The starting design was a 117-residue nanobody, modelled against a largely helical face of FliS, a flagellar secretion chaperone from Bacillales.

Target sequence: MTTNPYQKYQQTSINTATPAELTMMLYNGCLKFISIAKQAMEQGEVAKRNENMQKAQNIIQEFMVTLNQEVEISSDLLRIYDYVLRTLVDANTRNDLTALKEAESMIMDLRNTWKEMMLAQKKPQMVSSEQS

Starting nanobody: QVQLQESGGGLVQPGGSLRLSCAASGSTSGIKIMGWYRQAPGKQRELVAAIVSGGGPNYADSVKGRFTISRDNAKNTVYLQMNSLKPEDTAVYYCTAFDFDEAEKYWGQGTQVTVSS

In silico complex, binder last:
Amino acid sequence: MTTNPYQKYQQTSINTATPAELTMMLYNGCLKFISIAKQAMEQGEVAKRNENMQKAQNIIQEFMVTLNQEVEISSDLLRIYDYVLRTLVDANTRNDLTALKEAESMIMDLRNTWKEMMLAQKKPQMVSSEQS
Amino acid sequence: QVQLQESGGGLVQPGGSLRLSCAASGSTSGIKIMGWYRQAPGKQRELVAAIVSGGGPNYADSVKGRFTISRDNAKNTVYLQMNSLKPEDTAVYYCTAFDFDEAEKYWGQGTQVTVSS
Repeated sequence: MTTNPYQKYQQTSINTATPAELTMMLYNGCLKFISIAKQAMEQGEVAKRNENMQKAQNIIQEFMVTLNQEVEISSDLLRIYDYVLRTLVDANTRNDLTALKEAESMIMDLRNTWKEMMLAQKKPQMVSSEQS
Repeated sequence: QVQLQESGGGLVQPGGSLRLSCAASGSTSGIKIMGWYRQAPGKQRELVAAIVSGGGPNYADSVKGRFTISRDNAKNTVYLQMNSLKPEDTAVYYCTAFDFDEAEKYWGQGTQVTVSS
């Protein structure tokens, strides 16, 4: 029997960010691009708004497609990410600052939830043994 | 700019094996995720496998146990070892890389894999 893939993964010595750290980097990156897009929207800078909104969307899409397996997120959470992605598209298409702020708030909530989950996993004896 | 170059595709009989490779060149410092997608005729492109820098691999359910993705970080090259190939694995296989600094996904030109008697 192979060891638990999650447990094996945590034991690997690496020079790069872990999947949990990459997830936080993605949330923070997404919020950064949204902040730039908000300022561009308020200042009527359409090209800058569109570029930074697309970057925020790229981050959510990559999380939903590629990273979701690494961080084992639930189907309910994936539906929330899908809604956020649609809200970002709509906000950019309609130049809708209110919709953009809604998406931003949802991403902040997701980030805070993820941070709390990471802290809970650091407790002693939290290493799990799972069967296929 | 990042350029991706695939190699290793071809024709193989069912049950056979192929090894794909993909080298990334250009401004690669922000690339933390590399992987493979495939697109069969008349179907949408689908994720096959991905590997996260500093993390483990992940796979589509349809290829688990048969395909293995690995990465050589020094060469910015990703490999896909495909064993026990089936006709339904026939597709164009695309290498991908995601740059975290630019929030951009890059795609290779694709390499044809054909599994046929």

Residues are numbered sequentially along each chain, not by an antibody scheme. Every structure and binding outcome here was computed, and none was measured.

The binder's CDR3 loop lay across the helices, with Phe98 against target Asn58, Ile59 and Glu62, Phe100 against target Leu22, Met25 and Leu26, and Ala103 against target Phe33, Lys55 and Ile59. Around them, binder Glu102 and Glu104 formed salt bridges with target Lys55, as binder Lys105 did with target Glu62. CDR1 placed Lys32 on target Leu22 and Ile33 on target Glu62, Thr66 and Leu67, while CDR2 reached toward the neighbouring target loops.

Together, the CDR2 replacements p.Gly54Leu and p.Gly55Asp were a predicted loss for binding. Like the glycines, both new residues only grazed target Pro19. The binder shifted, and its Lys32 and Asn58 lost their packing on target Leu22 and Gln69, respectively. The start remained the working design, the best so far and the basis for the next variant.

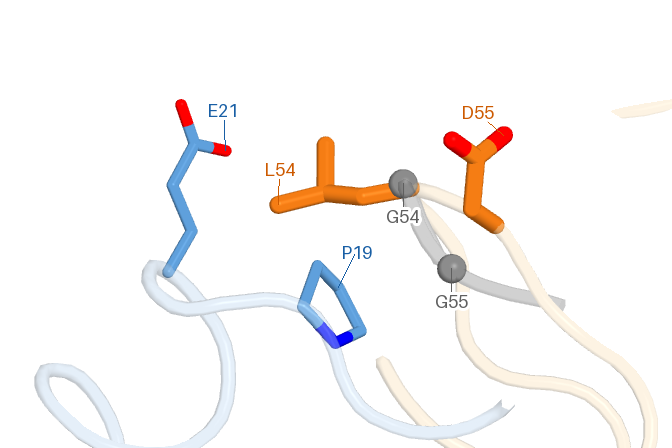
The p.Gly54Leu and p.Gly55Asp sites near target Pro19 and Glu21, with the old binder laid onto the new pose, old side chains gray, new ones orange and target residues blue. Dashes in these pictures mark polar contacts in a single prediction; a bond that most other predictions lack is treated as absent in the text.

Carrying p.Gly55Pro, the binder was impaired in predicted binding. Glycine had brushed target Pro19, whereas proline rested on target Val71 in a shifted pose. Both variants that replaced Gly55 moved the binder, so this turn may depend on glycine's flexibility.

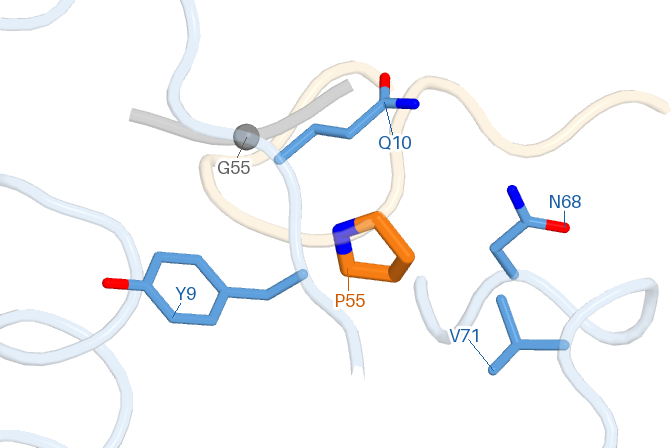
The p.Gly55Pro site with target Tyr9, Gln10, Asn68 and Val71, the old binder laid onto the new pose.

The variant with p.Gly54Ile and p.Gly56Ala was predicted to be about as good a binder as the working design, and was not kept. Position 54 still only skimmed target Pro19, and position 56 target Glu70, so the added hydrophobic bulk apparently found little to grip.

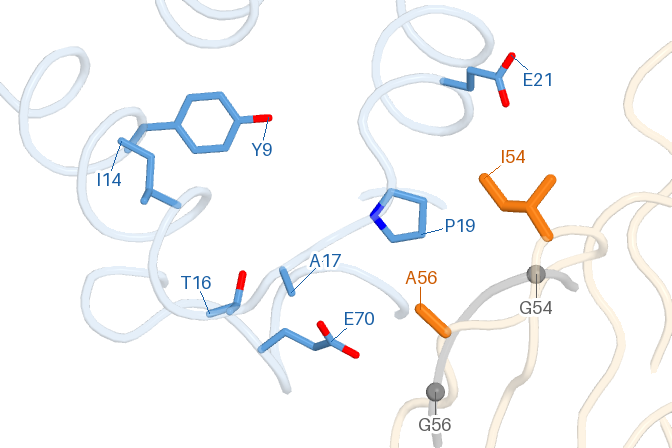
The p.Gly54Ile and p.Gly56Ala sites among target residues including Pro19 and Glu70.

Against the working design, p.Gly54Leu with p.Asn58Val likely lost on binding, according to the prediction. Binder Leu54 made only glancing contacts. Binder Asn58 had hydrogen-bonded to target Glu70, which valine could merely lean against, and binder Lys32 and Phe100 came away from target Leu22 and Leu26, respectively. The missing hydrogen bond may have mattered, but neither replacement was tested alone.

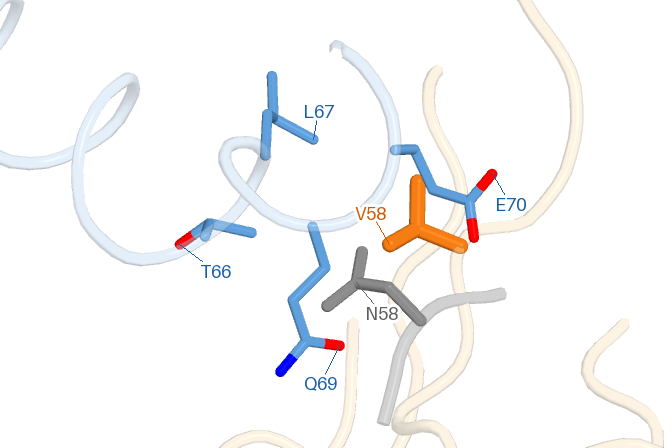
The p.Asn58Val site with target Thr66, Leu67, Gln69 and Glu70.

With p.Ile33Arg and p.Glu102Asp, the modelled interaction gained strength, and this variant became the working design. Where isoleucine had simply packed, binder Arg33 formed a salt bridge with target Glu62 and a hydrogen bond to target Thr66. The shorter binder Asp102 kept the backbone hydrogen bond to target Lys55 but gave up the salt bridge. Arginine plausibly suited its polar surroundings better, though the credit belongs to the pair.

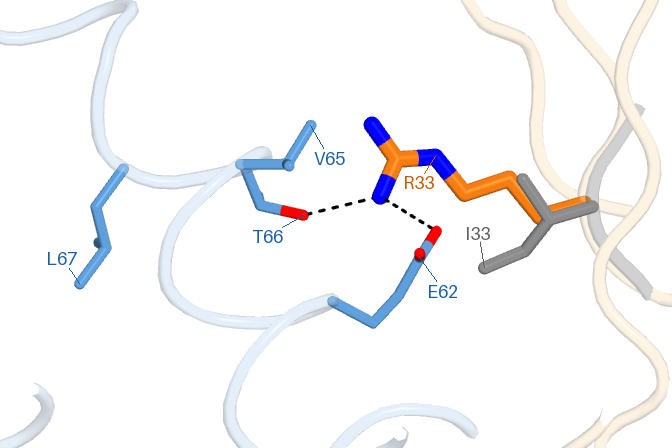
The p.Ile33Arg site with target Glu62, Val65, Thr66 and Leu67.

Combining p.Phe100Glu with p.Glu104Trp was a loss for computed binding. Binder Glu100 brought a charge to a hydrophobic patch, keeping target Leu26 but losing Leu22. Binder Trp104 traded the salt bridge with target Lys55 for faint contact with target Gln54 and Asn58. Both looked like chemical mismatches, and the binder's Arg33 salt bridge and Asp102 hydrogen bond disappeared as well.

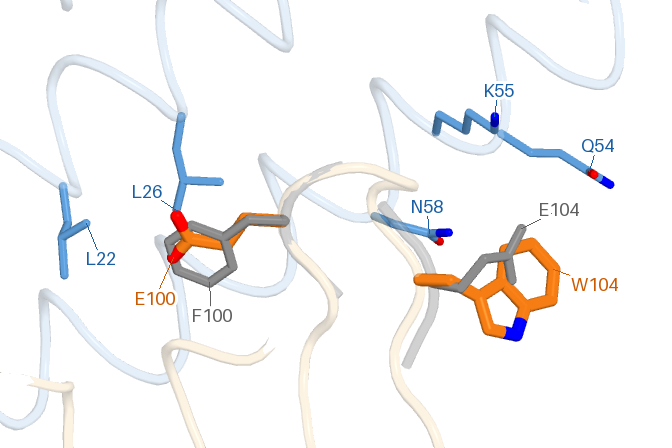
The p.Phe100Glu and p.Glu104Trp sites with target Leu22, Leu26, Gln54, Lys55 and Asn58.

Carrying p.Arg33Tyr, the binder was severely impaired in predicted binding. No reliable pose emerged, so the new contacts are unknown. A neutral ring cannot reproduce arginine's salt bridge with target Glu62, and it may also have fitted poorly where isoleucine had been tolerated.

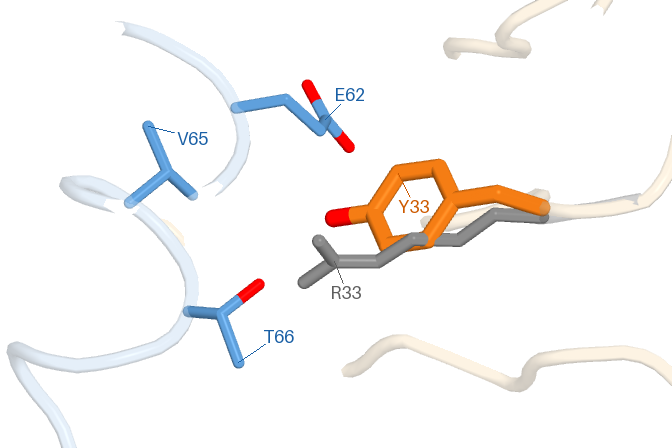
The p.Arg33Tyr variant laid onto the earlier design's pose, beside target Glu62, Val65 and Thr66.

The variant with p.Gly54Asn and p.Phe98Leu was predicted to be a far worse binder than the working design. Binder Asn54 gained packing on target Thr16 and a hydrogen bond to the backbone of target Ala17. Binder Leu98, however, held only target Glu62, losing the ring's contacts with target Asn58 and Ile59. That central loss may have outweighed the additions at the edge.

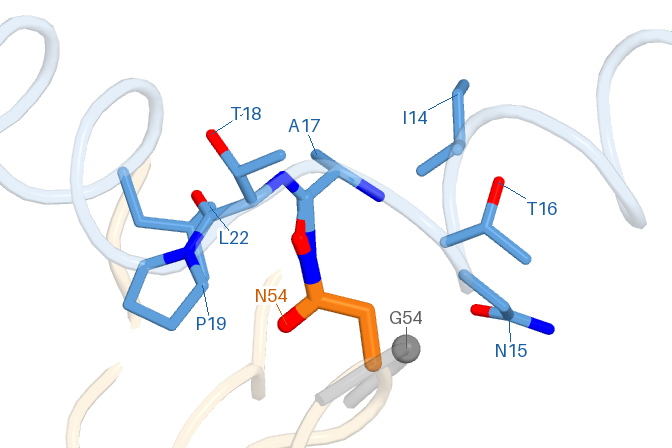
The p.Gly54Asn site among target residues including Thr16, Ala17 and Pro19.

On its own, p.Gly54Asp likely won on predicted binding, and it joined the working design. The contacts do not explain why: glycine had lightly touched target Thr16, Ala17 and Pro19, and aspartate only grazed Pro19.

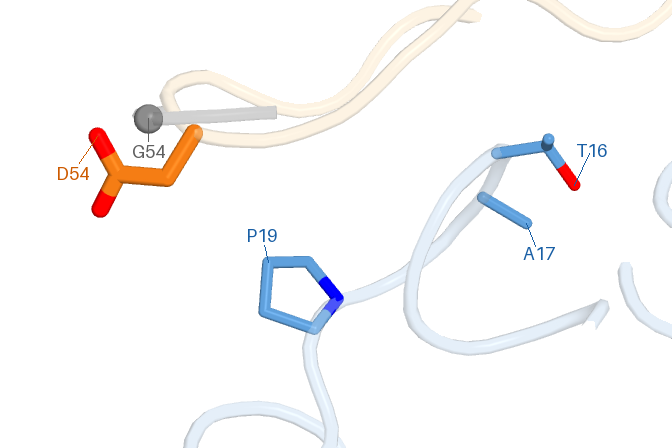
The p.Gly54Asp site with target Thr16, Ala17 and Pro19.

The modelled interaction of the p.Ser53Val variant roughly kept the strength of the working design. Serine had made no consistent contact, and valine only just reached target Ala17 and Leu22, probably too lightly to matter. The working design stayed as it was.

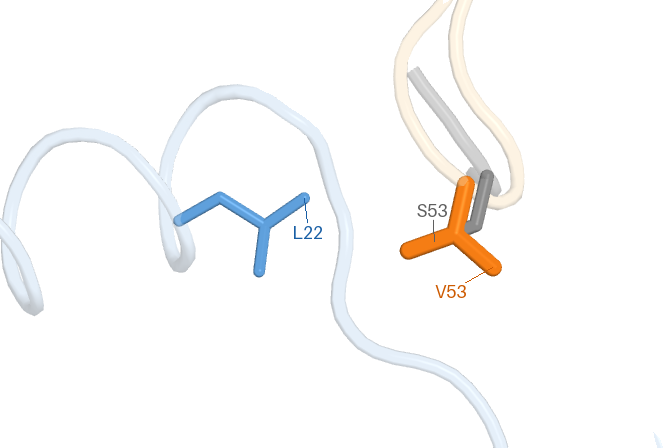
The p.Ser53Val site beside target Leu22.

Pairing p.Val52Asp with p.Ser53Val was a predicted gain for binding, and both were carried forward. Binder Val52 had hovered at the target loop from Ala17 to Pro19, whereas Asp52 hydrogen-bonded to target Thr18 and packed against Leu22. Binder Val53 remained peripheral. Elsewhere, binder Lys32 reached target Met25, and binder Asn58 bonded to the backbone of target Thr66. Since Val53 alone had been neutral, the gain probably came from Asp52, possibly with its neighbour's help.

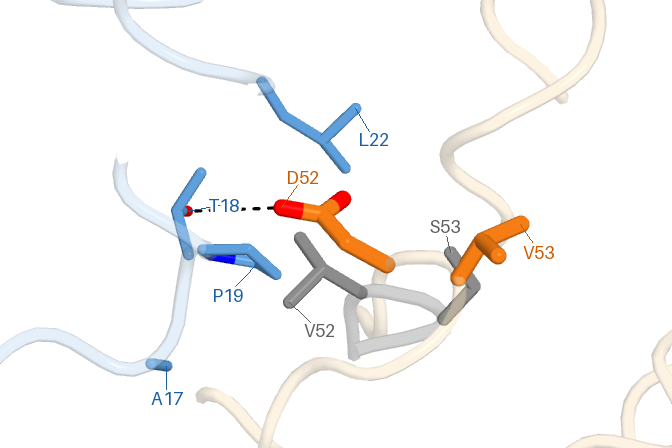
The p.Val52Asp and p.Ser53Val sites with target Ala17, Thr18, Pro19 and Leu22.

With p.Phe98Arg and p.Lys105Arg, the binder was greatly impaired in expected binding and could not be placed with confidence. In the working design, Phe98 lay against target Leu26, Asn58, Ile59 and Glu62, and binder Lys105 paired with that glutamate. Putting a charge beside leucine and isoleucine seems the likelier problem, since position 105 stayed positive, but the effects were not separated.

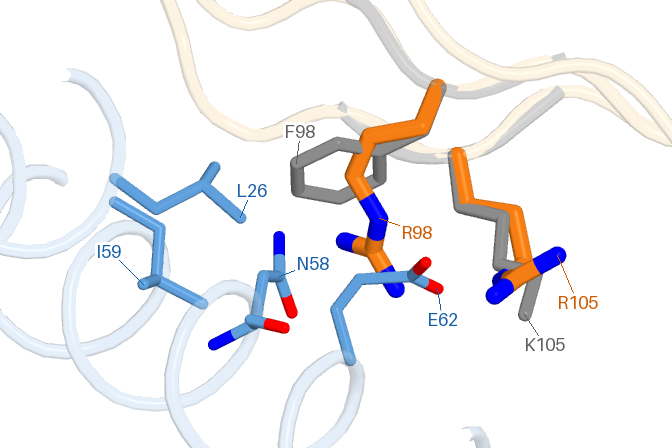
The p.Phe98Arg and p.Lys105Arg variant laid onto the earlier design's pose, with target Leu26, Asn58, Ile59 and Glu62.

The variant with p.Lys32Arg and p.Phe98Tyr was computed to be a much worse binder than the working design. Binder Arg32 kept target Met25 but lost Leu22, and Tyr98 retained only target Glu62. Binder Phe100 and Lys105 also lost some packing. Both replacements look conservative, but tyrosine's hydroxyl may have been hard to accommodate in a partly hydrophobic site.

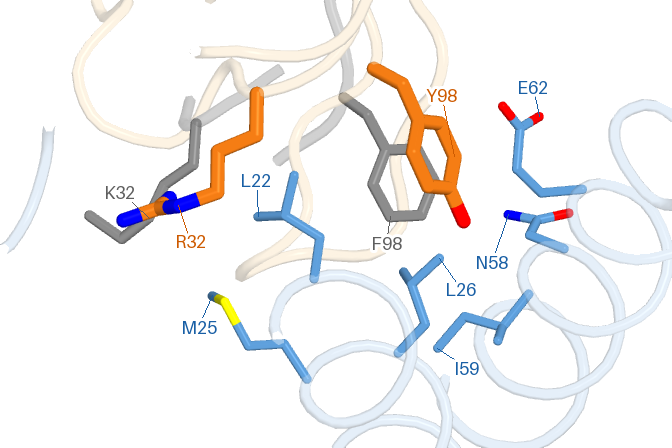
The p.Lys32Arg and p.Phe98Tyr sites with target Leu22, Met25, Leu26, Asn58, Ile59 and Glu62.

Against the working design, p.Phe100Tyr likely lost on modelled binding. The ring still covered target Leu22, Met25 and Leu26, and contacts elsewhere were both gained and lost, so they offer no clear explanation. A polar hydroxyl may simply be costly on this greasy patch.

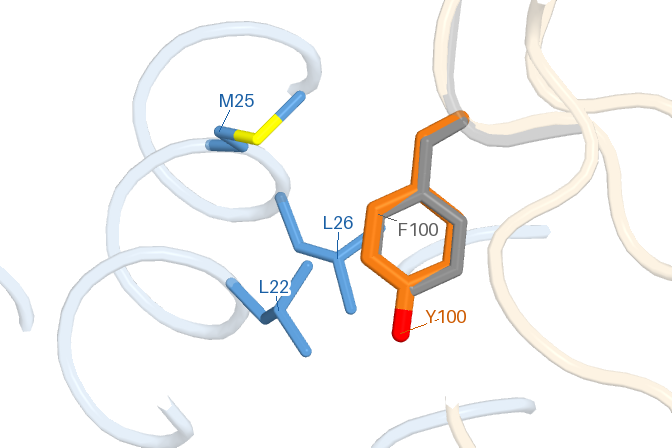
The p.Phe100Tyr site with target Leu22, Met25 and Leu26, the old binder laid onto the new pose.

With p.Arg33Leu and p.Phe98Trp, the predicted interaction lost a great deal of strength, leaving no trustworthy pose to inspect. Leucine could not supply the salt bridge to target Glu62, and tryptophan may have been too large for phenylalanine's place on the helices.

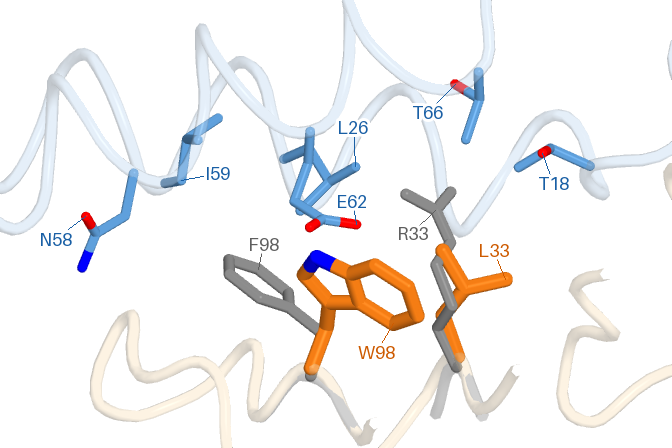
The p.Arg33Leu and p.Phe98Trp variant laid onto the earlier design's pose, with target residues including Leu26, Ile59, Glu62 and Thr66.

Together, p.Pro57Ile and p.Phe100Leu were a predicted loss for binding. Binder Ile57 lost proline's slight contact with target Ala17, while Leu100 kept target Met25 and Leu26 but exchanged Leu22 for Ile59. The pose shifted, and the losses included the salt bridge from binder Glu104 to target Lys55. Either a looser CDR2 or the smaller side chain at 100 could have been responsible.

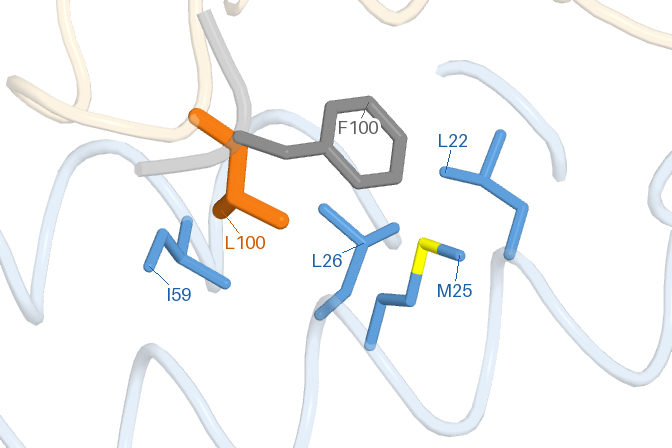
The p.Phe100Leu site with target Leu22, Met25, Leu26 and Ile59.

The best design overall carried p.Ile33Arg, p.Val52Asp, p.Ser53Val, p.Gly54Asp and p.Glu102Asp. It was predicted to bind far better than the start, with a confidently modelled interface.

Final nanobody: QVQLQESGGGLVQPGGSLRLSCAASGSTSGIKRMGWYRQAPGKQRELVAAIDVDGGPNYADSVKGRFTISRDNAKNTVYLQMNSLKPEDTAVYYCTAFDFDDAEKYWGQGTQVTVSS

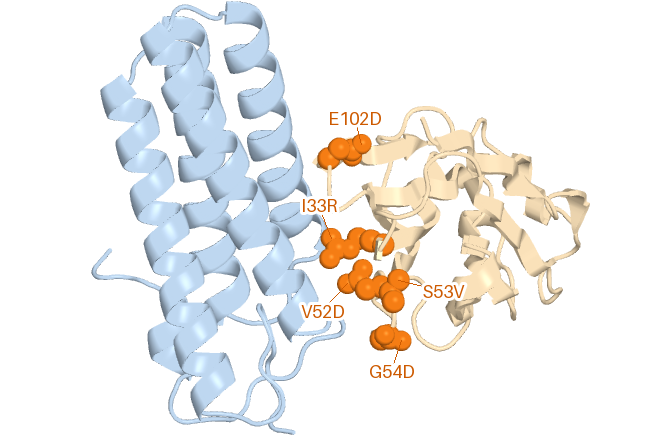
The whole final complex, with the target pale blue, the binder pale orange and side chains that differ from the start as orange spheres.

Against FliS, the predictions favored phenylalanine at binder positions 98 and 100, covering the hydrophobic surface formed by target Leu22, Met25, Leu26 and Ile59. Every variant with a smaller, larger or more polar residue at either position fared worse, especially at 98, although only p.Phe100Tyr was tested alone.

Around that core, they favored complementary charges, with binder Arg33 and Lys105 facing target Glu62 and binder Glu104 facing target Lys55. Binder Asp102 and Ala103 added backbone hydrogen bonds. In CDR2, the preferred design had small polar side chains: Asp52 for target Thr18, Asn58 for the backbone of target Thr66, and Asp54 for reasons the contacts left open. The changes to avoid, on these predictions, were disturbing either phenylalanine, putting tyrosine at 33 and replacing Gly55, while extra hydrophobic bulk at the CDR2 tip brought no benefit by itself.